The target was a bacterial ferrous iron transporter FeoA-like domain-containing protein, with the sequence: MTLADLKVGNRARIVELAGEDETVERLMEMGLTEGTEFSLVRFAPLGDPLEIKTRGYHLSLRKADAANIKVEPING

The starting binder was an antibody Fv, numbered sequentially along each chain: VH: QITLKESGPTLVKPTQTLTLTCTFSGFSLTSSEIGVSWIRQPPGKALEWLALIYGDDDKFNNPSLKSRLTVTKDTSKNQVVLTMTNMDPVDTATYYCARTEYSIGFTYWGQGTLVTVSS VL: DIQMTQSPSSLSTSVGDRVTITCRASQGIGIYLAWYQQKPGKAPKLLIYEASKLHSGVASRFSGSGSGTDFTFTISSLQPEDVATYFCQQSAGNAITFGQGTKLEIK

In silico complex, binder last:
């Protein structure tokens, strides 16, 4: 499943970054690497962009970029 | 054919609560991709977005007006209702409802209704 | 809230001329910008969404470009029926916000 498939309040861990090298590099520069844990905080009113919280930071992501981030759910 | 129409009082007094109803036809408010928004326009001024409700009951309010606004829907009647508390003369505006499409915007609008707030 | 500033506030030009209107966001909004046309006494009409995508049924003389903070709306050849006020609108933030409008007239 990808980050784009999550619902507000879900927590997850990044397991893989997909897509072209430049897209992957940009996501890694934002701090979105394998093993990163985060929570989905909100969607903008028209549904794009979305916002996650990770280790005290909030990040805004395009839904298209979130679709390149494979994740696994975290219970609790 | 998609249509929306605003109805409710056109004159309210300061401190009163405004209740407006949007009645629409040509679509159902049942999916997470289609919603109805309320937008207002004071005479001669910019549009101001107020609230949005999607068919799955997900809701968004303008943060600057959050405590004053309630948006609800009645799917069986094809209606969305806006309630706005503590009206003030600065709230005088034309109020529109608009069909909202996820990732696109306000694709169909009602004709609007002028609400005047004065003593 | 993300403020949208349009330029110019009004514009008078001739039929057939190219019209350019700009919109600047107070912070980055990616491509999450739309353009609306509003004629006197009427509700707005969506023309452009996602900065550059033409909404269905909208004439091809209308176009949009830009990303981030600076956006441009263009009418390639002004027609008499294009007399209206034009608004930009962002959807990246917590609140949807609109520009103050640009009034377009034919001289």
């Amino acid at each position: 499943m990808t980050l784009a498939d999550l619902k507000v309040g879900n927590r997850a861990r990044i397991v893989e970054l997909a897509g072209e090298d430049e897209t992957v590099e940009r996501l890694m520069e934002m701090g979105l690497t394998e093993g990163t844990e985060f929570s989905l905080v909100r969607f903008a009113p028209l549904g794009d962009p979305l916002e996650i919280k990770t280790r005290g930071y909030h990040l805004s992501l395009r839904k298209a970029d979130a679709a390149n981030i494979k994740v696994e759910p975290i219970n609790g | 054919q998609i249509t929306l129409k605003e109805s409710g009082p056109t004159l309210v007094k300061p401190t009163q609560t405004l209740t407006l109803t949007c009645t629409f036809s040509g679509f159902s408010l049942t999916s997470s991709e289609i919603g109805v928004s309320w937008i207002r326009q004071p005479p001669g001024k910019a549009l101001e977005w107020l609230a949005l409700i999607y068919g799955d009951d997900d809701k968004f309010n303008n943060p600057s007006l959050k405590s004053r606004l309630t948006v609800t829907k009645d799917t069986s009647k094809n209606q969305v209702v806006l309630t706005m508390t503590n009206m003030d003369p600065v709230d005088t505006a034309t109020y529109y409802c608009a069909r909202t499409e996820y990732s696109i915007g306000f694709t169909y609008w009602g004709q609007g209704t002028l609400v005047t707030v004065s003593s | 809230d993300i403020q949208m500033t349009q330029s110019p506030s009004s514009l008078s030009t001739s039929v057939g001329d190219r019209v350019t209107i700009t919109c600047r966001a107070s912070q980055g909004i990616g491509i999450y910008l739309a353009w609306y046309q509003q004629k006197p006494g009427k509700a707005p009409k969506l023309l452009i969404y996602e900065a550059s995508k033409l909404h269905s049924g909208v004439a091809s003389r209308f176009s949009g470009s830009g990303s981030g903070t600076d956006f441009t709306f263009t009418i390639s050849s002004l027609q008499p029926e294009d007399v209206a006020t034009y608004f930009c609108q962002q959807s990246a933030g917590n609140a949807i916000t609109f520009g103050q409008g640009t009034k377009l007239e034919i001289k």

All structures and changes in binding described here were predicted by computation, and none was observed in an experiment.

The first trial made the swap G105->Y in the heavy-chain loop CDR-H3, where the glycine only grazed target L46. The variant was predicted to bind less tightly than the starting design, which remained the running best. It could not be placed reliably on the target, so its contacts were unknown. One possibility is that the loop needed the small size or backbone freedom of glycine.

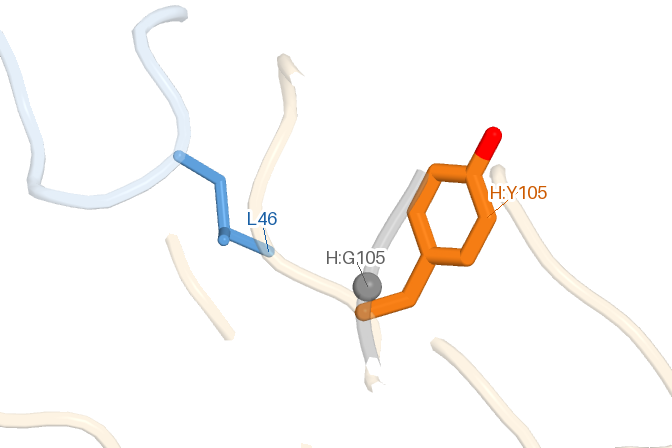
Heavy-chain G105->Y laid onto the earlier design's pose, with the old side chain in gray, the new one in orange and target L46 in blue. Throughout, dashed lines are the polar contacts of just the one model drawn; the discussion ignores those that don't recur across predictions.

The second trial made the heavy-chain swap S103->E, also in CDR-H3. The backbone of this serine formed a hydrogen bond with the backbone of target L46. Predicted binding held, and the swap was not kept. Glutamate preserved the backbone bond and formed a salt bridge with target K63, but it also lay close to the negatively charged target D48. The attraction and the repulsion may have cancelled.

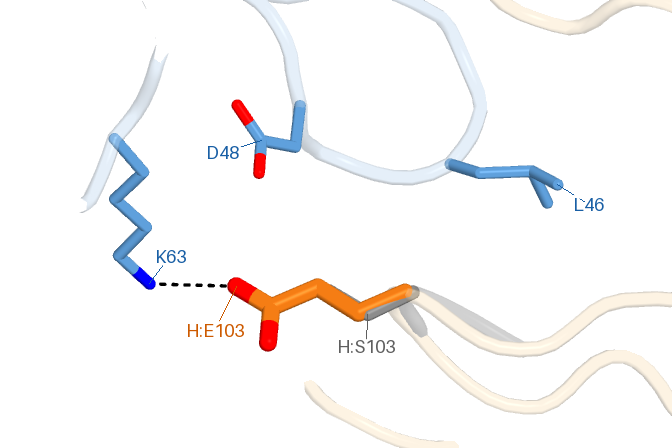
Heavy-chain S103->E with target L46, D48 and K63.

In the third trial, heavy-chain S103->F put an aromatic ring on the residue whose backbone paired with target L46. With phenylalanine in place, the modelled binder appeared to underperform the running best, and serine stayed. No dependable structure of the complex emerged, which left the cause unresolved.

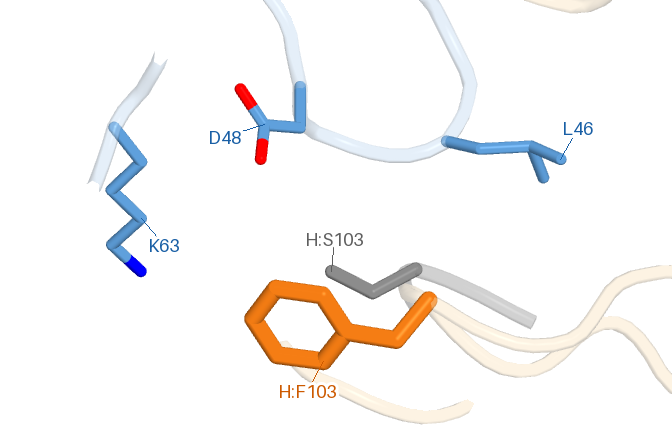
Heavy-chain S103->F laid onto the earlier design's pose, beside target L46, D48 and K63.

The fourth trial, heavy-chain S103->W, replaced the same backbone-bonded serine with the largest aromatic side chain. The predicted direction of binding was downward, and the swap was dropped. The position of this variant on the target was uncertain. The indole may have been hard to accommodate, although there were no contacts to confirm this.

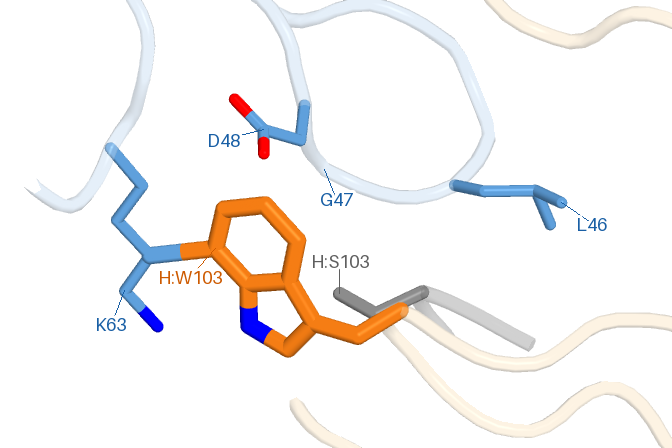
Heavy-chain S103->W with target L46, G47, D48 and K63.

The fifth trial moved to CDR-H2 with heavy-chain F60->I, where the phenylalanine rested against target P45. The prediction was no real change in binding, so phenylalanine was retained. Isoleucine also packed against P45, and elsewhere light-chain A92 came into contact with target P49. A branched aliphatic side chain apparently covered this side of the proline about as well as a ring did.

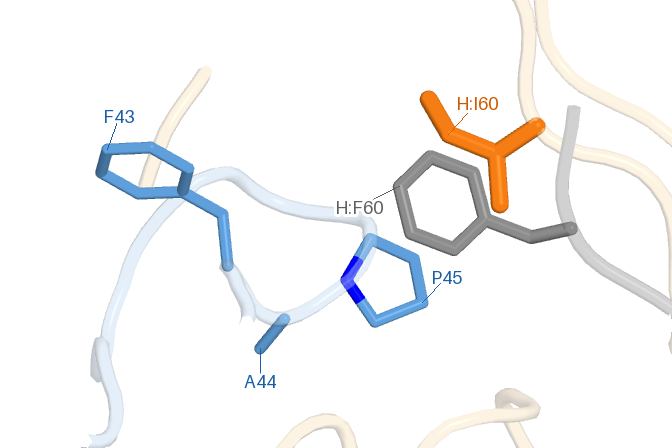
Heavy-chain F60->I beside target F43, A44 and P45.

The sixth trial made the light-chain swap S91->I in CDR-L3, at a serine that lay against target L46. Computed affinity declined from that of the running best, and the swap was discarded. The variant had no trustworthy pose. Although isoleucine is chemically a natural partner for leucine, the space beside L46 may have admitted only a small residue.

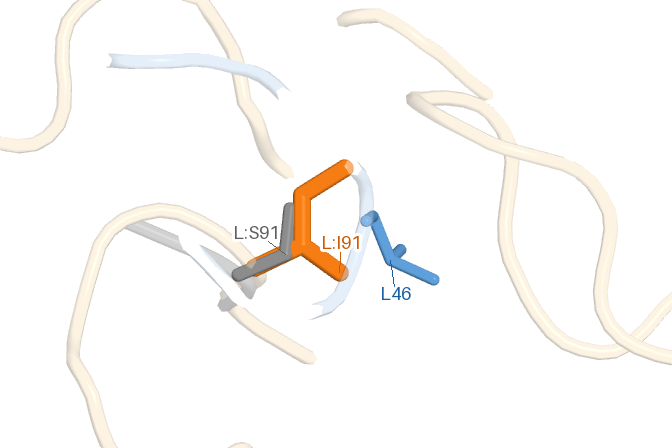
Light-chain S91->I superimposed on the earlier design's pose, with target L46.

The seventh trial, heavy-chain S103->I, returned to the serine that bonded to the backbone of target L46. This variant was expected to bind about as well as the running best and was not carried forward. Isoleucine maintained the hydrogen bond and added packing against target D48. A nonpolar side chain probably gained little from touching a charged one.

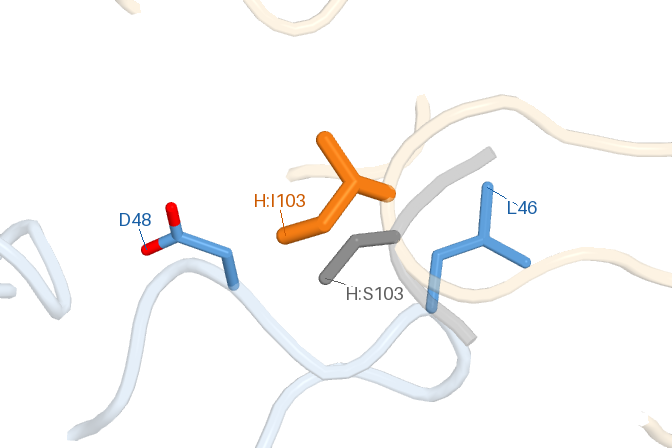
Heavy-chain S103->I with target L46 and D48.

In the eighth trial, heavy-chain Y54->V replaced a CDR-H2 tyrosine that was hydrogen-bonded to the backbone of target P45. Predicted binding worsened, and the running best was unchanged. The new complex was too uncertain for its contacts to be read. Valine is short and has no side-chain donor, so the loss of both reach and the hydrogen bond was a plausible cause.

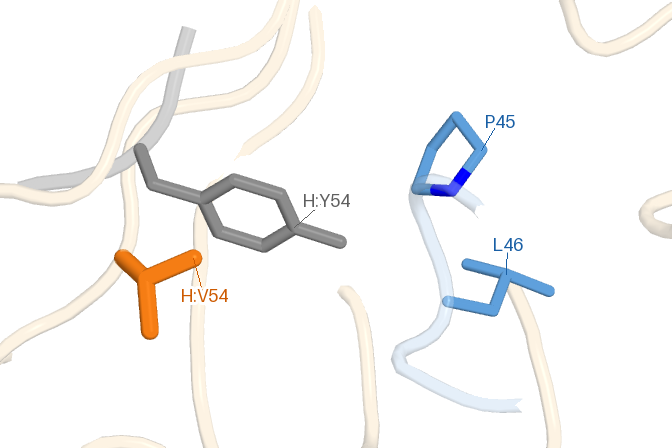
Heavy-chain Y54->V near target P45 and L46.

The ninth trial made the heavy-chain swap S103->T, adding a methyl group to the residue paired with target L46. With threonine in place, the modelled binder appeared to match the running best, which kept its serine. The backbone hydrogen bond persisted and nothing new was touched, consistent with an interaction that did not directly involve the side chain.

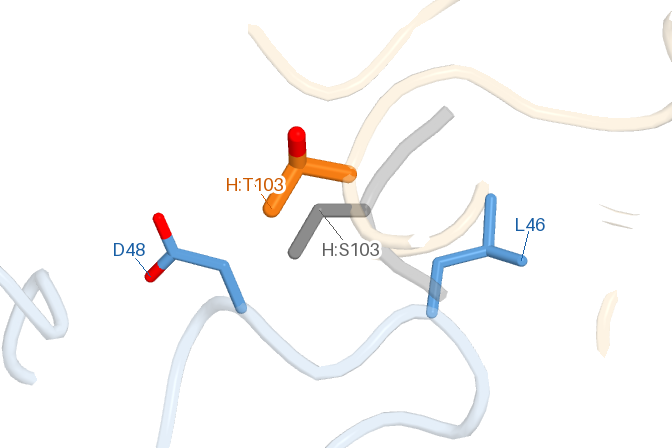
Heavy-chain S103->T beside target L46 and D48.

The tenth trial, heavy-chain S103->Y, placed a phenol ring at the same point of backbone contact with target L46. Computed binding moved in neither direction, and the swap was not adopted. The variant could not be positioned with confidence, so nothing showed why tyrosine was tolerated when phenylalanine and tryptophan were not. Size alone could not account for the pattern.

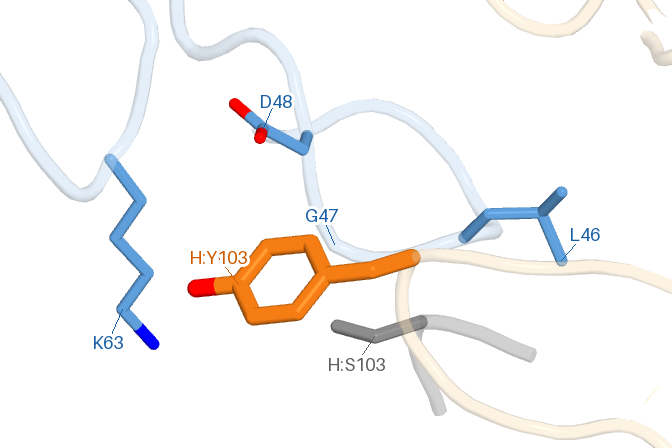
Heavy-chain S103->Y with target L46, G47, D48 and K63.

The eleventh trial made the light-chain swap Y32->R in CDR-L1. The tyrosine formed a hydrogen bond with target D48 and lay against both D48 and P49. The result was a worse predicted binder, and tyrosine stayed. Arginine could in principle pair with the aspartate, but no reliable pose was obtained. Its flexible chain may have been a poor substitute for the flat surface of the ring.

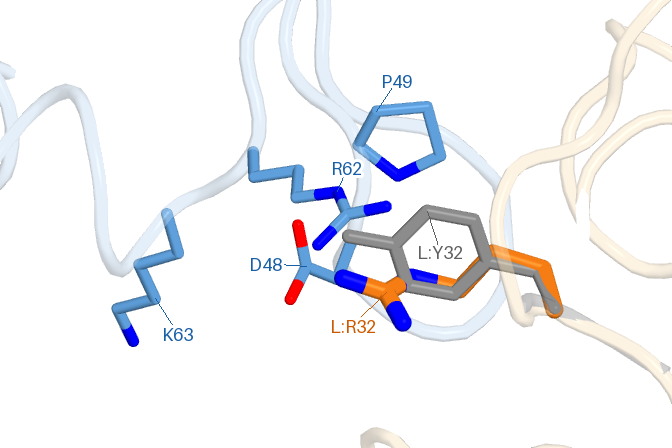
Light-chain Y32->R laid onto the earlier design's pose, with target D48, P49, R62 and K63.

In the twelfth trial, light-chain G30->D altered a CDR-L1 glycine that had no consistent contact with the target. Predicted affinity improved, and the variant became the running best. The aspartate formed a salt bridge with target R62. The gain probably came from placing a complementary charge near this loop arginine, at a position where no existing contact had to be given up.

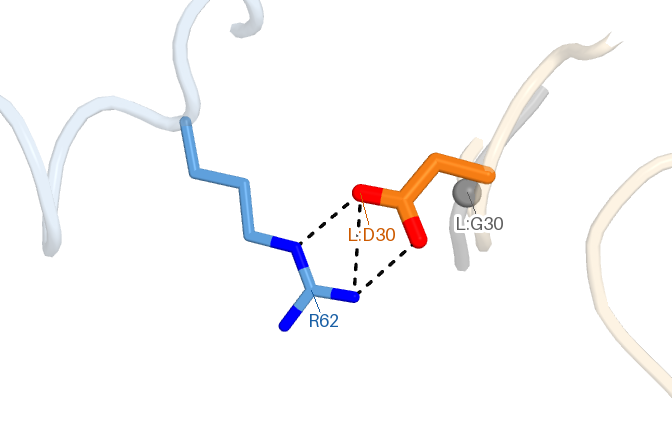
Light-chain G30->D with target R62.

The thirteenth trial added heavy-chain L52->D to the design that now carried light-chain D30. The leucine, in CDR-H2, packed against target P45. The variant was predicted to bind far less tightly than the running best and was rejected. It yielded no credible bound arrangement. Burying a carboxylate against proline would cost it its surrounding water without offering a polar partner, which may explain the size of the loss.

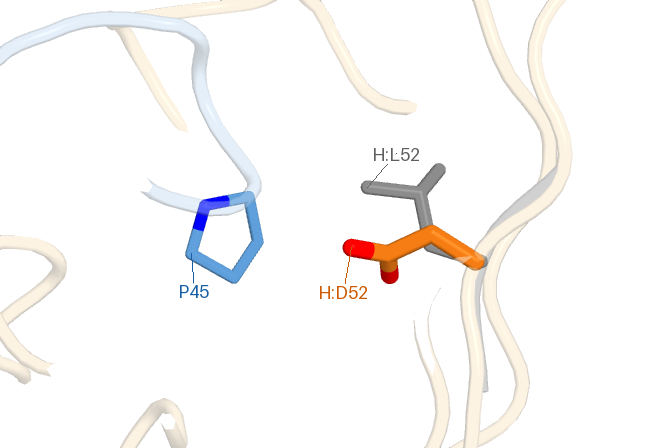
Heavy-chain L52->D superimposed on the earlier design's pose, beside target P45.

The fourteenth trial repeated heavy-chain S103->F in the new background, where the serine still shared a backbone hydrogen bond with target L46. Computed binding worsened sharply, and serine was again retained. As before, there was no dependable structure to explain the result, but the added light-chain aspartate had evidently not made phenylalanine acceptable here.

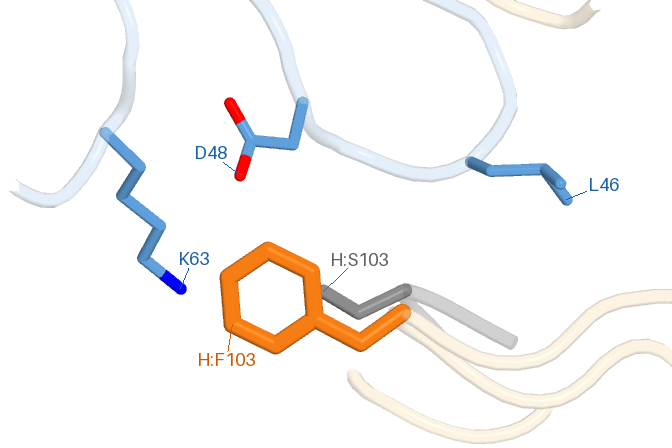
Heavy-chain S103->F overlaid on the earlier design's pose, with target L46, D48 and K63.

The fifteenth trial, light-chain Y32->K, replaced the tyrosine that bonded to target D48 and covered D48 and P49. With lysine in place, the modelled binder fell short of the running best, and the swap was set aside. Lysine packed against D48 and formed a salt bridge with it, while light-chain D30 gained packing against target R62. However, the lysine did not touch P49. Together with the arginine result, this suggested that the fit of the ring across D48 and P49 was worth more than an opposite charge.

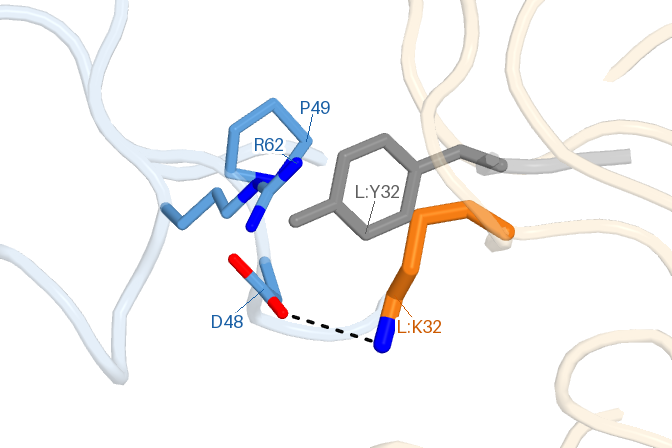
Light-chain Y32->K with target D48, P49 and R62.

In the sixteenth trial, heavy-chain Y54->W changed the tyrosine that was hydrogen-bonded to the backbone of target P45. Predicted binding moved upward, and the swap joined light-chain D30 in the running best. Tryptophan kept a hydrogen bond to that backbone and also packed against target L46. Unlike valine, it offered both a donor and a broad nonpolar face, which probably let it do the work of the tyrosine while covering more of the target loop.

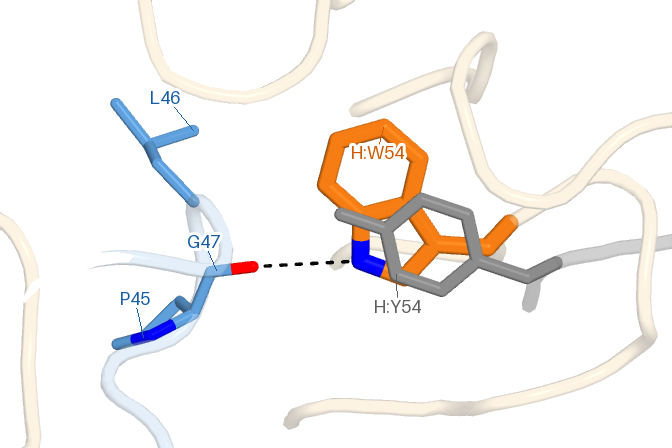
Heavy-chain Y54->W beside target P45, L46 and G47.

The seventeenth trial made the heavy-chain swap Y102->K in CDR-H3. The tyrosine formed hydrogen bonds with the backbone of target G47 and with target K63, and it packed against both residues. The prediction was a better binder, which became the running best. Lysine retained only the packing against G47, and it put a positive charge at a position that had contacted the positive K63. The contacts therefore did not explain the improvement.

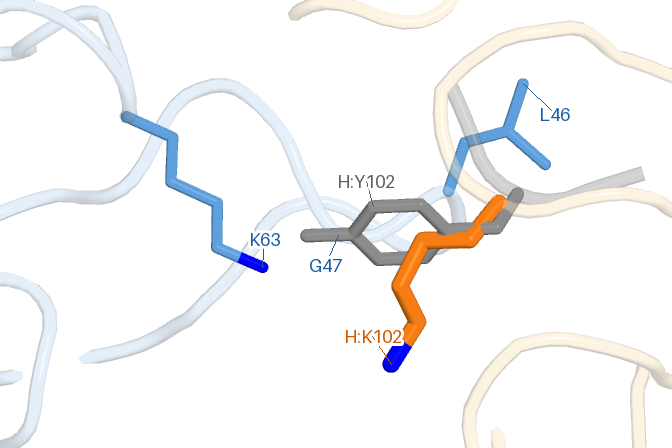
Heavy-chain Y102->K with target L46, G47 and K63.

The eighteenth trial, heavy-chain F60->Y, added a hydroxyl to the ring that rested on target P45. Computed affinity showed no real departure from the running best, and phenylalanine remained. Tyrosine packed against the same proline without gaining a hydrogen bond. As with isoleucine, the position seemed to need nonpolar surface more than any particular side chain.

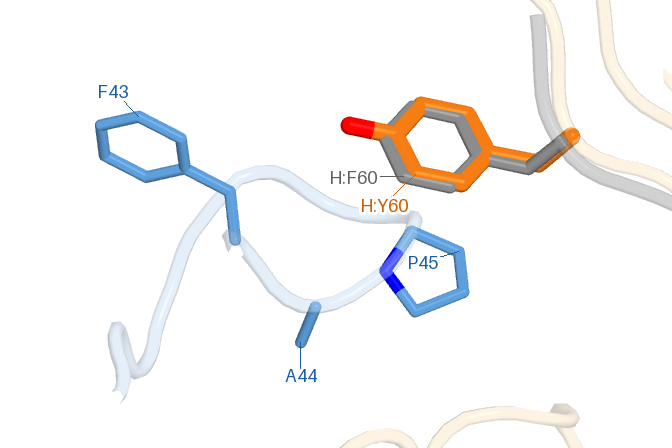
Heavy-chain F60->Y beside target F43, A44 and P45.

The best design overall combined heavy-chain Y54->W/Y102->K with light-chain G30->D. It was predicted to bind far better than the starting design, although its interface was modelled with only moderate confidence. Its sequence was: VH: QITLKESGPTLVKPTQTLTLTCTFSGFSLTSSEIGVSWIRQPPGKALEWLALIWGDDDKFNNPSLKSRLTVTKDTSKNQVVLTMTNMDPVDTATYYCARTEKSIGFTYWGQGTLVTVSS VL: DIQMTQSPSSLSTSVGDRVTITCRASQGIDIYLAWYQQKPGKAPKLLIYEASKLHSGVASRFSGSGSGTDFTFTISSLQPEDVATYFCQQSAGNAITFGQGTKLEIK

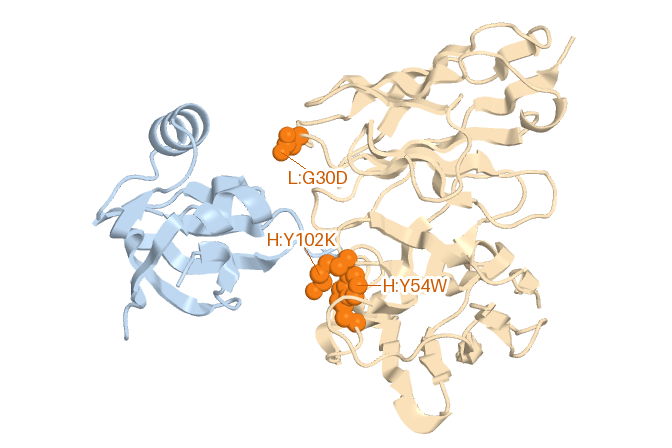
The whole final complex, with the target in pale blue, the binder in pale orange and the side chains that differ from the start as orange spheres.

Taken together, the predictions favored a binder that enclosed target P45 and L46 in nonpolar side chains and met the nearby charged residues with polar ones. Heavy-chain W49, L52 and F60 and light-chain I96 surrounded P45. Among these, heavy-chain position 60 accepted phenylalanine, isoleucine or tyrosine, whereas position 52 strongly preferred leucine to aspartate. Heavy-chain position 54 did best with a large aromatic donor that could both bond to the P45 backbone and touch L46. Heavy-chain position 103 held L46 through its backbone, and no replacement tried there improved on serine. Lysine was preferred to tyrosine at heavy-chain position 102, for reasons that remained unclear.

Around this core, the predictions favored an acidic residue at light-chain position 30, facing target R62, and tyrosine at light-chain position 32, lying across target D48 and P49. Light-chain N94 and the backbone of light-chain A92 bonded to target R42, and light-chain E50 sat near the like charge of target D48, but none of these positions was varied. The predictions argued against a negative charge in the pocket around P45, against valine at heavy-chain position 54, and against trading the light-chain Y32 ring for a flexible positive side chain. They also disfavored phenylalanine or tryptophan at heavy-chain position 103, and the bulkier replacements tried for heavy-chain G105 and light-chain S91, the small residues beside target L46.